The starting design is a 65-residue minibinder that lays its N-terminal loop and two helices against an N-acetyltransferase from Lysinibacillus.

Target: MRLKFYEEKDDHLVERYTITEEQLRYTMSPKESIELVKQDKNRHAVLVLDEDRLVTFFVLHEHEGVKPYSSNEQAILIRAFSTDFYEQGKGYAKVALQLLPDFVLMHFPYINELVLGVNLPNTAAQSLYKKCGFVDEGRLAKGFRAEIKVMSYYLSKNSRETLD

Starting design: SRIVEAVNNADNDLAELRRLLPVLRAALAEAQRSSRSPGKKRRIIDELQEMIDSVERRIREYLQQ

The two are predicted to dock like this:
């Protein structure tokens, strides 16, 4: 499995991706997210590929996207996270989150923190994030109708340099 | 669980849907004016219209909770 940024040549992969009405109650589709990405240089669509299949998708959102969740100017938001409906239950979301720290360190060297929001009732997702190294420090963000739990993953800025 | 695989981080809140809707409408208008082949043009238009309908439905549902 590998992570890459979306490019227009990848549209055929996005076309084959299945996202259901039930999933859309909790997230945006890759097609919807890509339309926002085209309009905003601070949004970065990320494809999670297993061979030639798009199995998981999310957006990394810099700067203005982070402000509702964190005042850390060196944080980046993970949003619009989904797994293809027919690929669920195979651990793709877990592997994507495990690959993400090194991907962010490589492409956004000023970033020292990954942040995400998760609905309070979604205890399964919160458990997954904790297993992947995200921590709950009691922070909340305001949604329109409900508060959202903020979880953080702290990056080491110098980990690649120490390996050299 | 399928909820774990559909990781929700508040991206379907009302503000994001409201930001998306005019972007989709502009993309639809541009697709209608494009010089693409008729078959590809119709497919793109149909997909954009389906997305607009879905976004409008989700906004309506959100406001009625």
């Amino acid at each position: 499995m590998r992570l890459k940024f979306y490019e227009e040549k990848d549209d055929h992969l996005v076309e084959r991706y299945t996202i259901t009405e039930e999933q859309l109650r909790y997230t945006m589709s890759p097609k919807e997210s890509i339309e926002l990405v085209k309009q905003d240089k601070n949004r970065h669509a990320v494809l999670v590929l297993d061979e030639d299949r798009l199995v998981t998708f999310f957006v990394l959102h810099e700067h203005e996207g982070v402000k509702p969740y964190s005042s850390n100017e060196q944080a980046i938001l993970i949003r619009a996270f989904s797994t293809d409906f027919y690929e669920q239950g195979k651990g793709y979301a877990k592997v994507a989150l495990q690959l993400l720290p090194d991907f962010v360190l490589m492409h956004f060297p000023y970033i020292n923190e990954l942040v995400l929001g998760v609905n309070l009732p979604n205890t399964a997702a919160q458990s997954l994030y904790k297993k992947c190294g995200f921590v709950d420090e009691g922070r909340l963000a305001k949604g329109f109708r409900a508060e959202i739990k903020v979880m953080s993953y702290y990056l080491s800025k110098n980990s690649r340099e120490t390996l050299d | 669980s399928r909820i774990v695989e559909a990781v929700n981080n508040a991206d379907n809140d009302l503000a994001e849907l409201r930001r998306l809707l005019p972007v989709l409408r502009a993309a639809l208008a541009e697709a209608q004016r494009s010089s693409r082949s008729p078959g590809k043009k119709r497919r793109i238009i149909d997909e954009l219209q389906e997305m607009i309908d879905s976004v409008e439905r989700r906004i309506r549902e959100y406001l009625q909770q």

The loop runs past target Tyr26, Arg79 and Phe81. The first helix covers target Met28 and Leu36, while the second reaches from target Lys31 and Glu32 to Arg145. All structures and binding changes here come from a computational model, not from measurement. Replacements are always in the binder, and the residues they touch are the target's.

Asp11 forms a salt bridge with target Arg79, and Asn12 hydrogen-bonds to the backbone of Leu24 and Arg25. How would Asp11→Gly/Asn12→Glu fare against the starting design?

Result: Likely far worse. The model finds no reliable placement, perhaps because two polar anchors go at once.

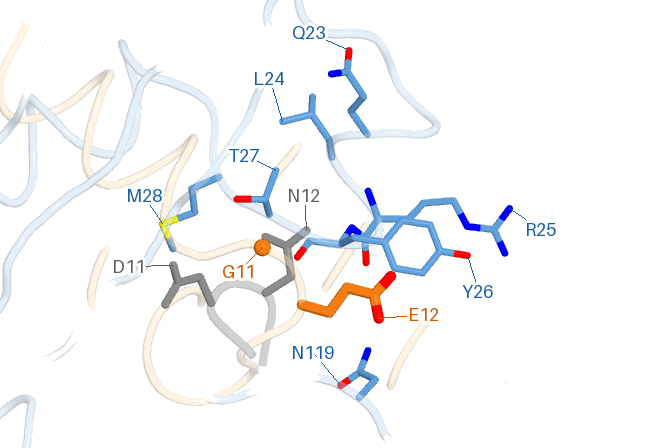
Asp11→Gly/Asn12→Glu overlaid on the earlier pose near target Leu24, Arg25 and Tyr26, with old side chains gray, new ones orange and target residues blue. Here and below, any dashes link polar atoms that lie close in one sampled model; the text counts only contacts that most of the models share.

Besides Arg79, Asp11 bonds to the target's Ala80 backbone, while Leu63 and Gln65 bond through their backbones to Arg145. Should Asp11→Ser/Leu63→Phe/Gln65→Lys bind worse than the starting design?

Result: Yes, far worse by prediction, and the pose is uncertain. Losing the loop's charge pair with Arg79 is one possible cause.

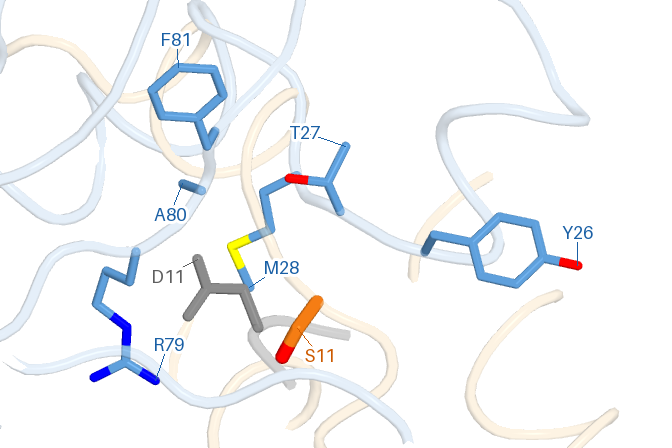
Asp11→Ser overlaid on the earlier pose near target Arg79 and Ala80.

Glu16 pairs with target Arg43 and Arg79, and Gln65 meets Arg145. What happens to binding with Glu16→Met/Gln65→Glu?

Result: Predicted binding falls sharply. The pose shifts and both new residues only graze the target. Neutral methionine probably cannot stand in for an acid between arginines.

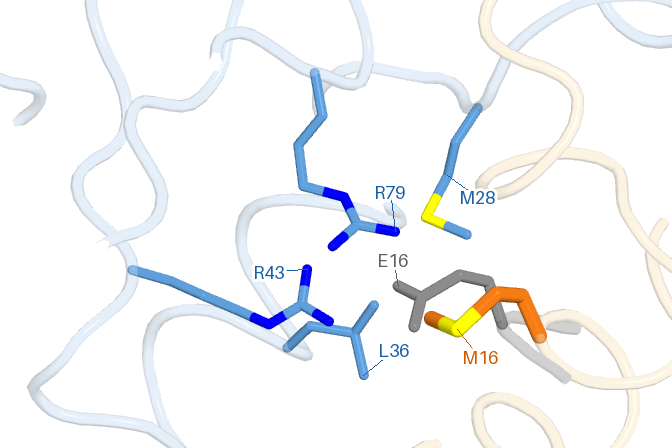
Glu16→Met near target Met28, Arg43 and Arg79.

Ser54 skims the target, while Arg58 pairs with Glu32 and bonds to the Leu24 backbone. Should we expect Ser54→Gly/Arg58→Gln to improve the binder?

Result: No, expect a large decline. No dependable pose emerges. Glutamine lacks arginine's charge, and glycine may loosen the helix.

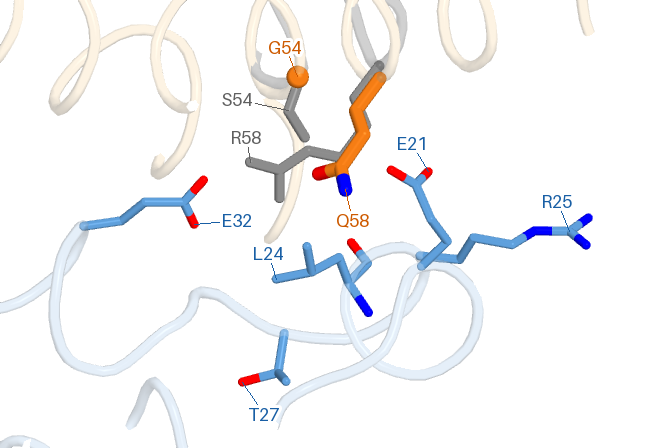
Ser54→Gly/Arg58→Gln overlaid on the earlier pose near target Leu24 and Glu32.

Glu5 touches target Thr83, Gln88 and Gly89. Val7 rests on Phe81, Leu128 and Tyr129, and Met51 on Lys31 and Glu32. How would Glu5→Gln/Val7→Ile/Met51→Leu fare?

Result: Likely worse. Ile7 keeps Phe81 and Tyr129, but Gln5 and Leu51 make only faint contact in a shifted pose. These conservative replacements seem to loosen the fit collectively.

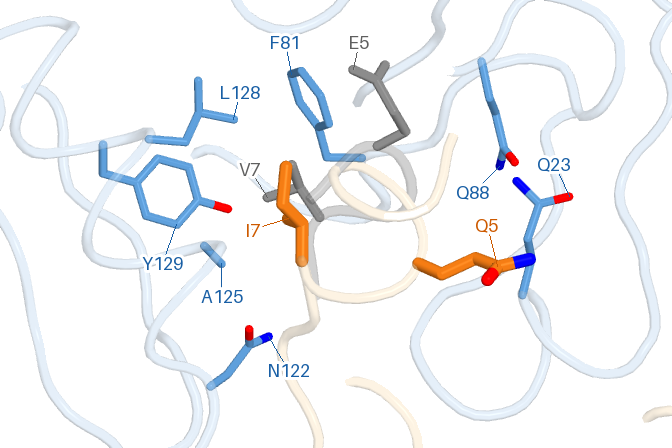
Glu5→Gln/Val7→Ile near target Phe81, Gln88 and Tyr129.

Ala10 touches target Ile148, Asp11 holds Arg79 and Ala80, and Tyr62 meets Phe144 and Arg145. Should Ala10→Asp/Asp11→Gly/Tyr62→Leu bind worse than the starting design?

Result: No, it is predicted to bind better, and all three replacements are carried forward. The pose shifts, and Asp10 takes over the bonds to Arg79 and Ala80. Gly11 bonds backbone to backbone with Tyr26, while Leu62 keeps the tyrosine's partners. Having an acid next door may explain why losing Asp11 is tolerated here.

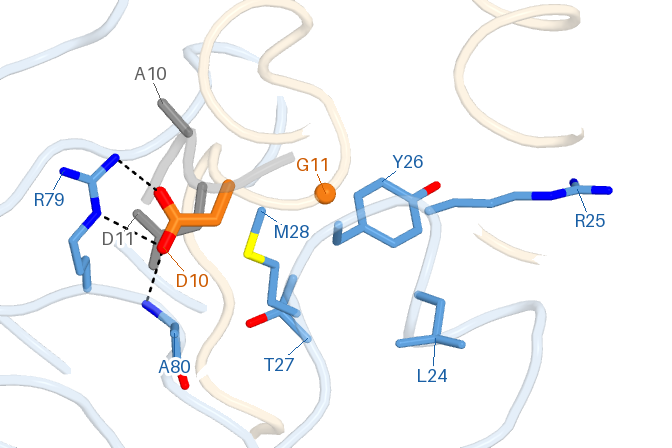
Ala10→Asp/Asp11→Gly near target Tyr26, Arg79 and Ala80.

In this new best design so far, Val4 rests on target Ala124 and Leu128, and Ile44 has no lasting contact. What happens with Val4→Ser/Ile44→Arg?

Result: Predicted binding increases, and both replacements are kept. Ser4 only brushes the target, but Arg44 adds a salt bridge from the second helix to Glu35, despite nearby Lys38. Binder Val7 also gains a backbone bond to Asn122. The new charge pair plausibly helps, though neither replacement is tested alone.

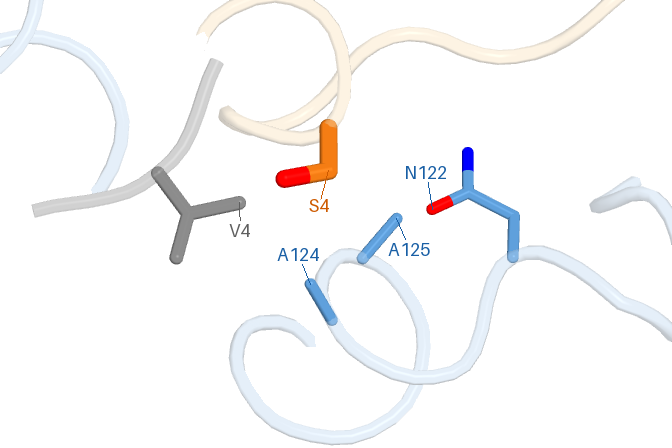
Val4→Ser near target Asn122 and Ala124, with the old binder overlaid on the new pose.

Glu5 now touches target Gln88, Gly89 and Ala93, while Val7 meets Tyr26 and Asn122. Should we expect Glu5→Asn/Val7→Ala to improve on the best design so far?

Result: No, expect no meaningful change, so the variant is set aside. Asn5 bonds through its backbone to Asn122, and Ala7 finds Phe81 and Tyr129. The loop appears able to trade partners.

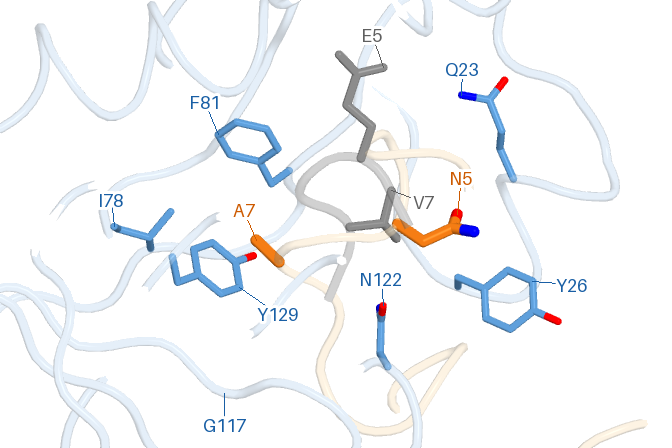
Glu5→Asn/Val7→Ala near target Phe81, Asn122 and Tyr129.

Ile3 lies against target Gln23 and Tyr26, Glu5 against Gln88, and Leu14 against Phe144. How would Ile3→Phe/Glu5→Asn/Leu14→Pro fare?

Result: Likely far worse. Phe3 and Pro14 lose contact, Asn5 scarcely touches, and binder Asp10 no longer nestles against Arg79 as the pose shifts. Asn5 was tolerated before, so suspicion falls on the bulky phenylalanine or on proline disturbing the first helix.

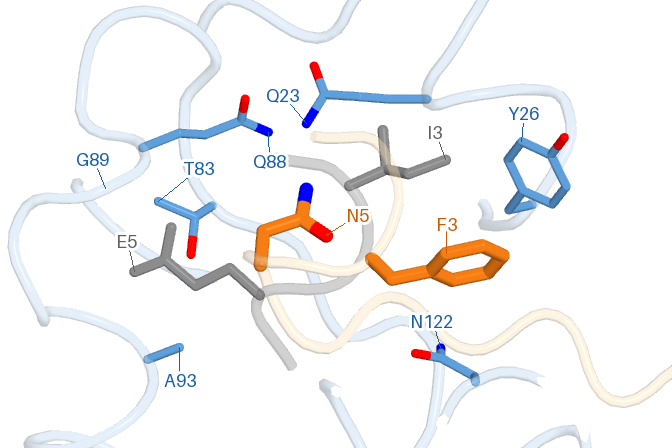
Ile3→Phe/Glu5→Asn near target Gln23, Tyr26 and Gln88.

Met51 lies across target Lys31 and Glu32, Ser54 grazes Leu24 and Glu32, and Gln64 has no steady partner. Should Met51→Asp/Ser54→Leu/Gln64→Asp bind worse than the best design so far?

Result: Yes, the prediction is far worse. In a shifted pose, Asp51 pairs with Arg25 and Arg145, Leu54 brushes Phe144 and Arg145, and Asp64 stays free. The new salt bridges apparently cannot make up for the disturbed fit.

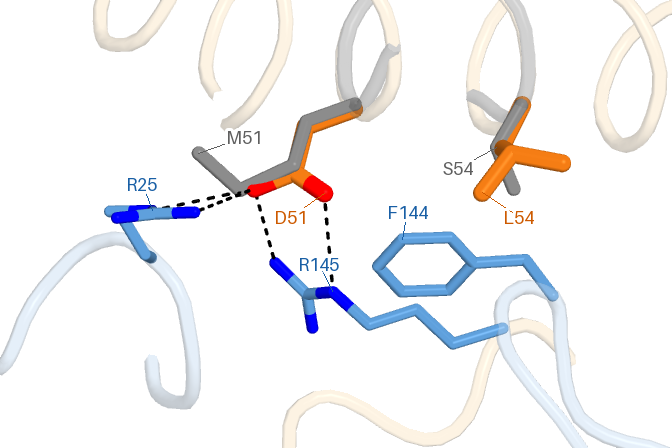
Met51→Asp/Ser54→Leu near target Arg25, Phe144 and Arg145, with the old binder overlaid on the new pose.

Glu5 sits by target Gln88, Val7 sits by Tyr26, and Glu61 skims Arg25. What happens with Glu5→Ile/Val7→Ala/Glu61→Asp?

Result: Predicted binding stays put, and nothing is carried forward. Ile5 settles on Ala125 and Leu128, Ala7 touches only lightly, and Asp61 is free. New hydrophobic packing may offset the losses.

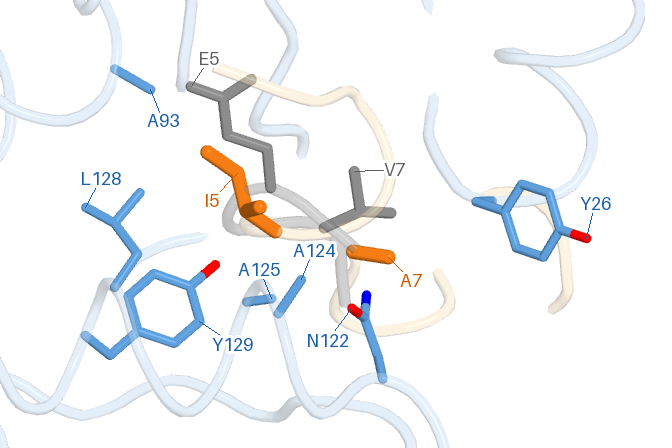
Glu5→Ile/Val7→Ala near target Tyr26, Ala125 and Leu128, with the old binder overlaid on the new pose.

Asp10 holds target Arg79 and Ala80, while Arg19 rests on Leu36 close to the similarly charged Arg43. Should we expect Asp10→Asn/Arg19→Ala to improve the binder?

Result: No, expect about the same, so neither is kept. Asn10 moves to Gly117 and Ala19 hardly reaches Leu36. Binder Asp13 picks up Arg79, which may cover for the missing acid.

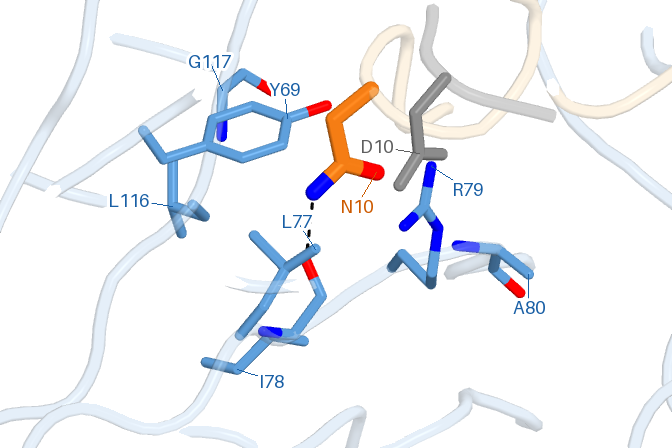
Asp10→Asn near target Arg79, Ala80 and Gly117.

Glu16 bridges target Arg43 and Arg79. Arg58 pairs with Glu32 and bonds to the backbone of Leu24 and Thr27. How would Glu16→Lys/Arg58→His fare?

Result: Likely far worse. Lys16 only grazes Met28, while His58 keeps Leu24 and bonds to Glu21. The salt bridges from both positions vanish, and lysine is probably repelled by the arginines.

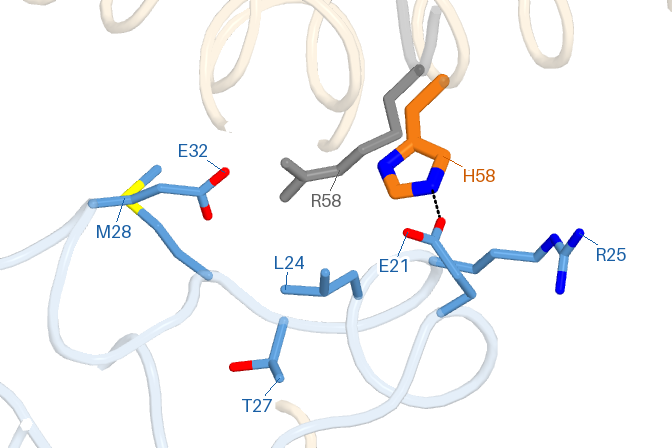
Arg58→His near target Glu21, Leu24 and Glu32.

Ile3 touches target Gln23 and Tyr26, and Arg19 touches Leu36. Should Ile3→Gln/Arg19→Leu bind worse than the best design so far?

Result: No, about the same is predicted, and the variant is not kept. Gln3 makes little contact, Leu19 stays on Leu36, and binder Asp13 again pairs with Arg79. Neither original side chain seems essential.

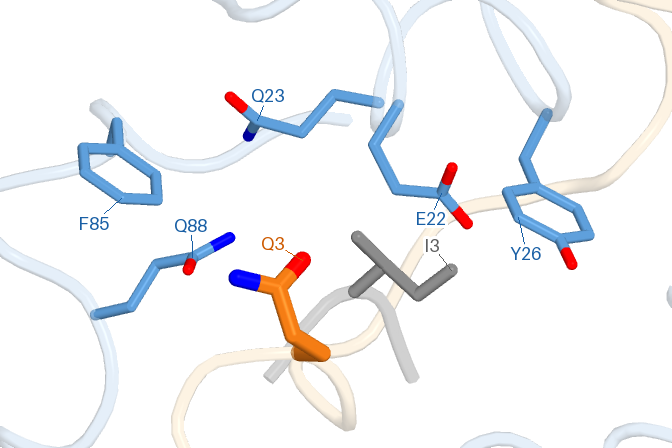
Ile3→Gln near target Glu22, Gln23 and Tyr26.

Glu5 meets target Gln88, Glu47 pairs with Lys31 near Glu15, and Leu63 bonds through its backbone to Arg145. What happens with Glu5→Asn/Glu47→Asp/Leu63→Glu?

Result: Predicted binding drops steeply. The binder adopts another pose, with Asn5 at Phe81 and Tyr129, Asp47 paired with Arg25, and Glu63 detached. The contacts do not reveal which replacement drives the move.

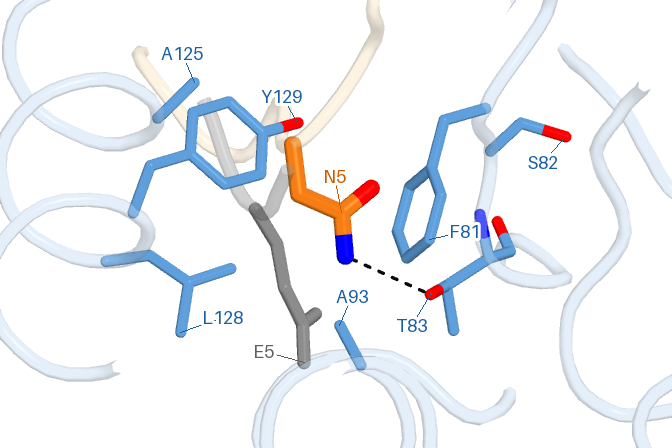
Glu5→Asn near target Phe81 and Tyr129.

Asn12 bonds to the target's Arg25 backbone and rests on Tyr26. Arg58 holds Leu24, Thr27 and Glu32, and the backbone of Leu62 bonds to Arg145. Should we expect Asn12→Gln/Arg58→Gly/Leu62→Glu to improve the binder?

Result: No, expect a large decline. Gln12 keeps only Tyr26, Gly58 loses contact, and Glu62 merely brushes Phe144 and Arg145. Losing polar bonds from both loop and helix is the likely reason.

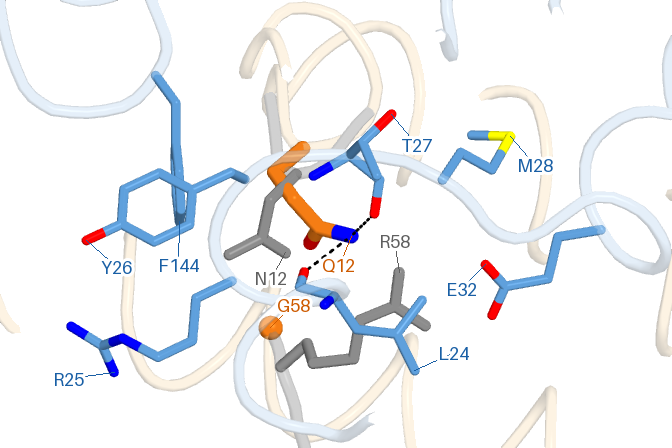
Asn12→Gln/Arg58→Gly near target Arg25, Tyr26 and Glu32.

The best design overall carries Val4→Ser/Ala10→Asp/Asp11→Gly/Ile44→Arg/Tyr62→Leu. It is predicted to bind better than the starting design, with a confidently modelled interface.

Final design: SRISEAVNNDGNDLAELRRLLPVLRAALAEAQRSSRSPGKKRRRIDELQEMIDSVERRIRELLQQ

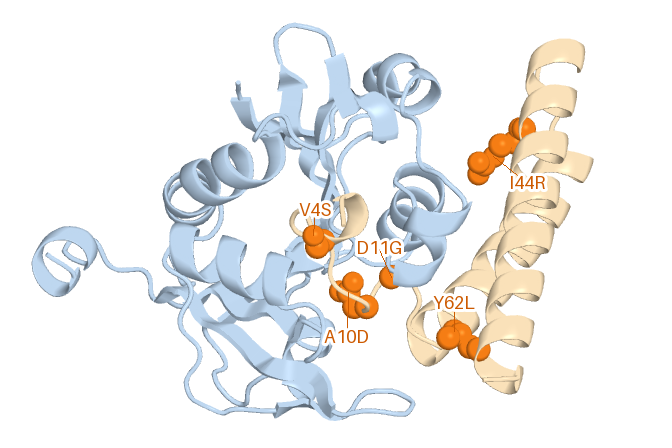
The final complex, with the target pale blue, the binder pale orange and side chains that differ from the start as orange spheres.

The predictions favor acids facing the target's arginines: binder Glu16 between Arg43 and Arg79, and a loop aspartate for Arg79, whether at position 10, 11 or 13. They favor binder Arg58 against target Glu32 and the neighbouring backbone, Asn12 at Arg25 and Tyr26, and probably Arg44 opposite Glu35. The better designs also retain hydrophobic Leu14, Leu20 and Met51 against target Phe144, Met28 and Lys31 respectively, with the binder's C-terminal backbone holding Arg145. Binder positions 3, 5, 7 and 19 accept some variety.

Since replacements always come in groups, individual roles remain inferences. With that caution, the predictions argue against leaving Arg79 without a loop acid, replacing Asn12, Glu16, Met51, Arg58 or Leu63, putting proline in the first helix, and accepting new salt bridges at the cost of the existing fit.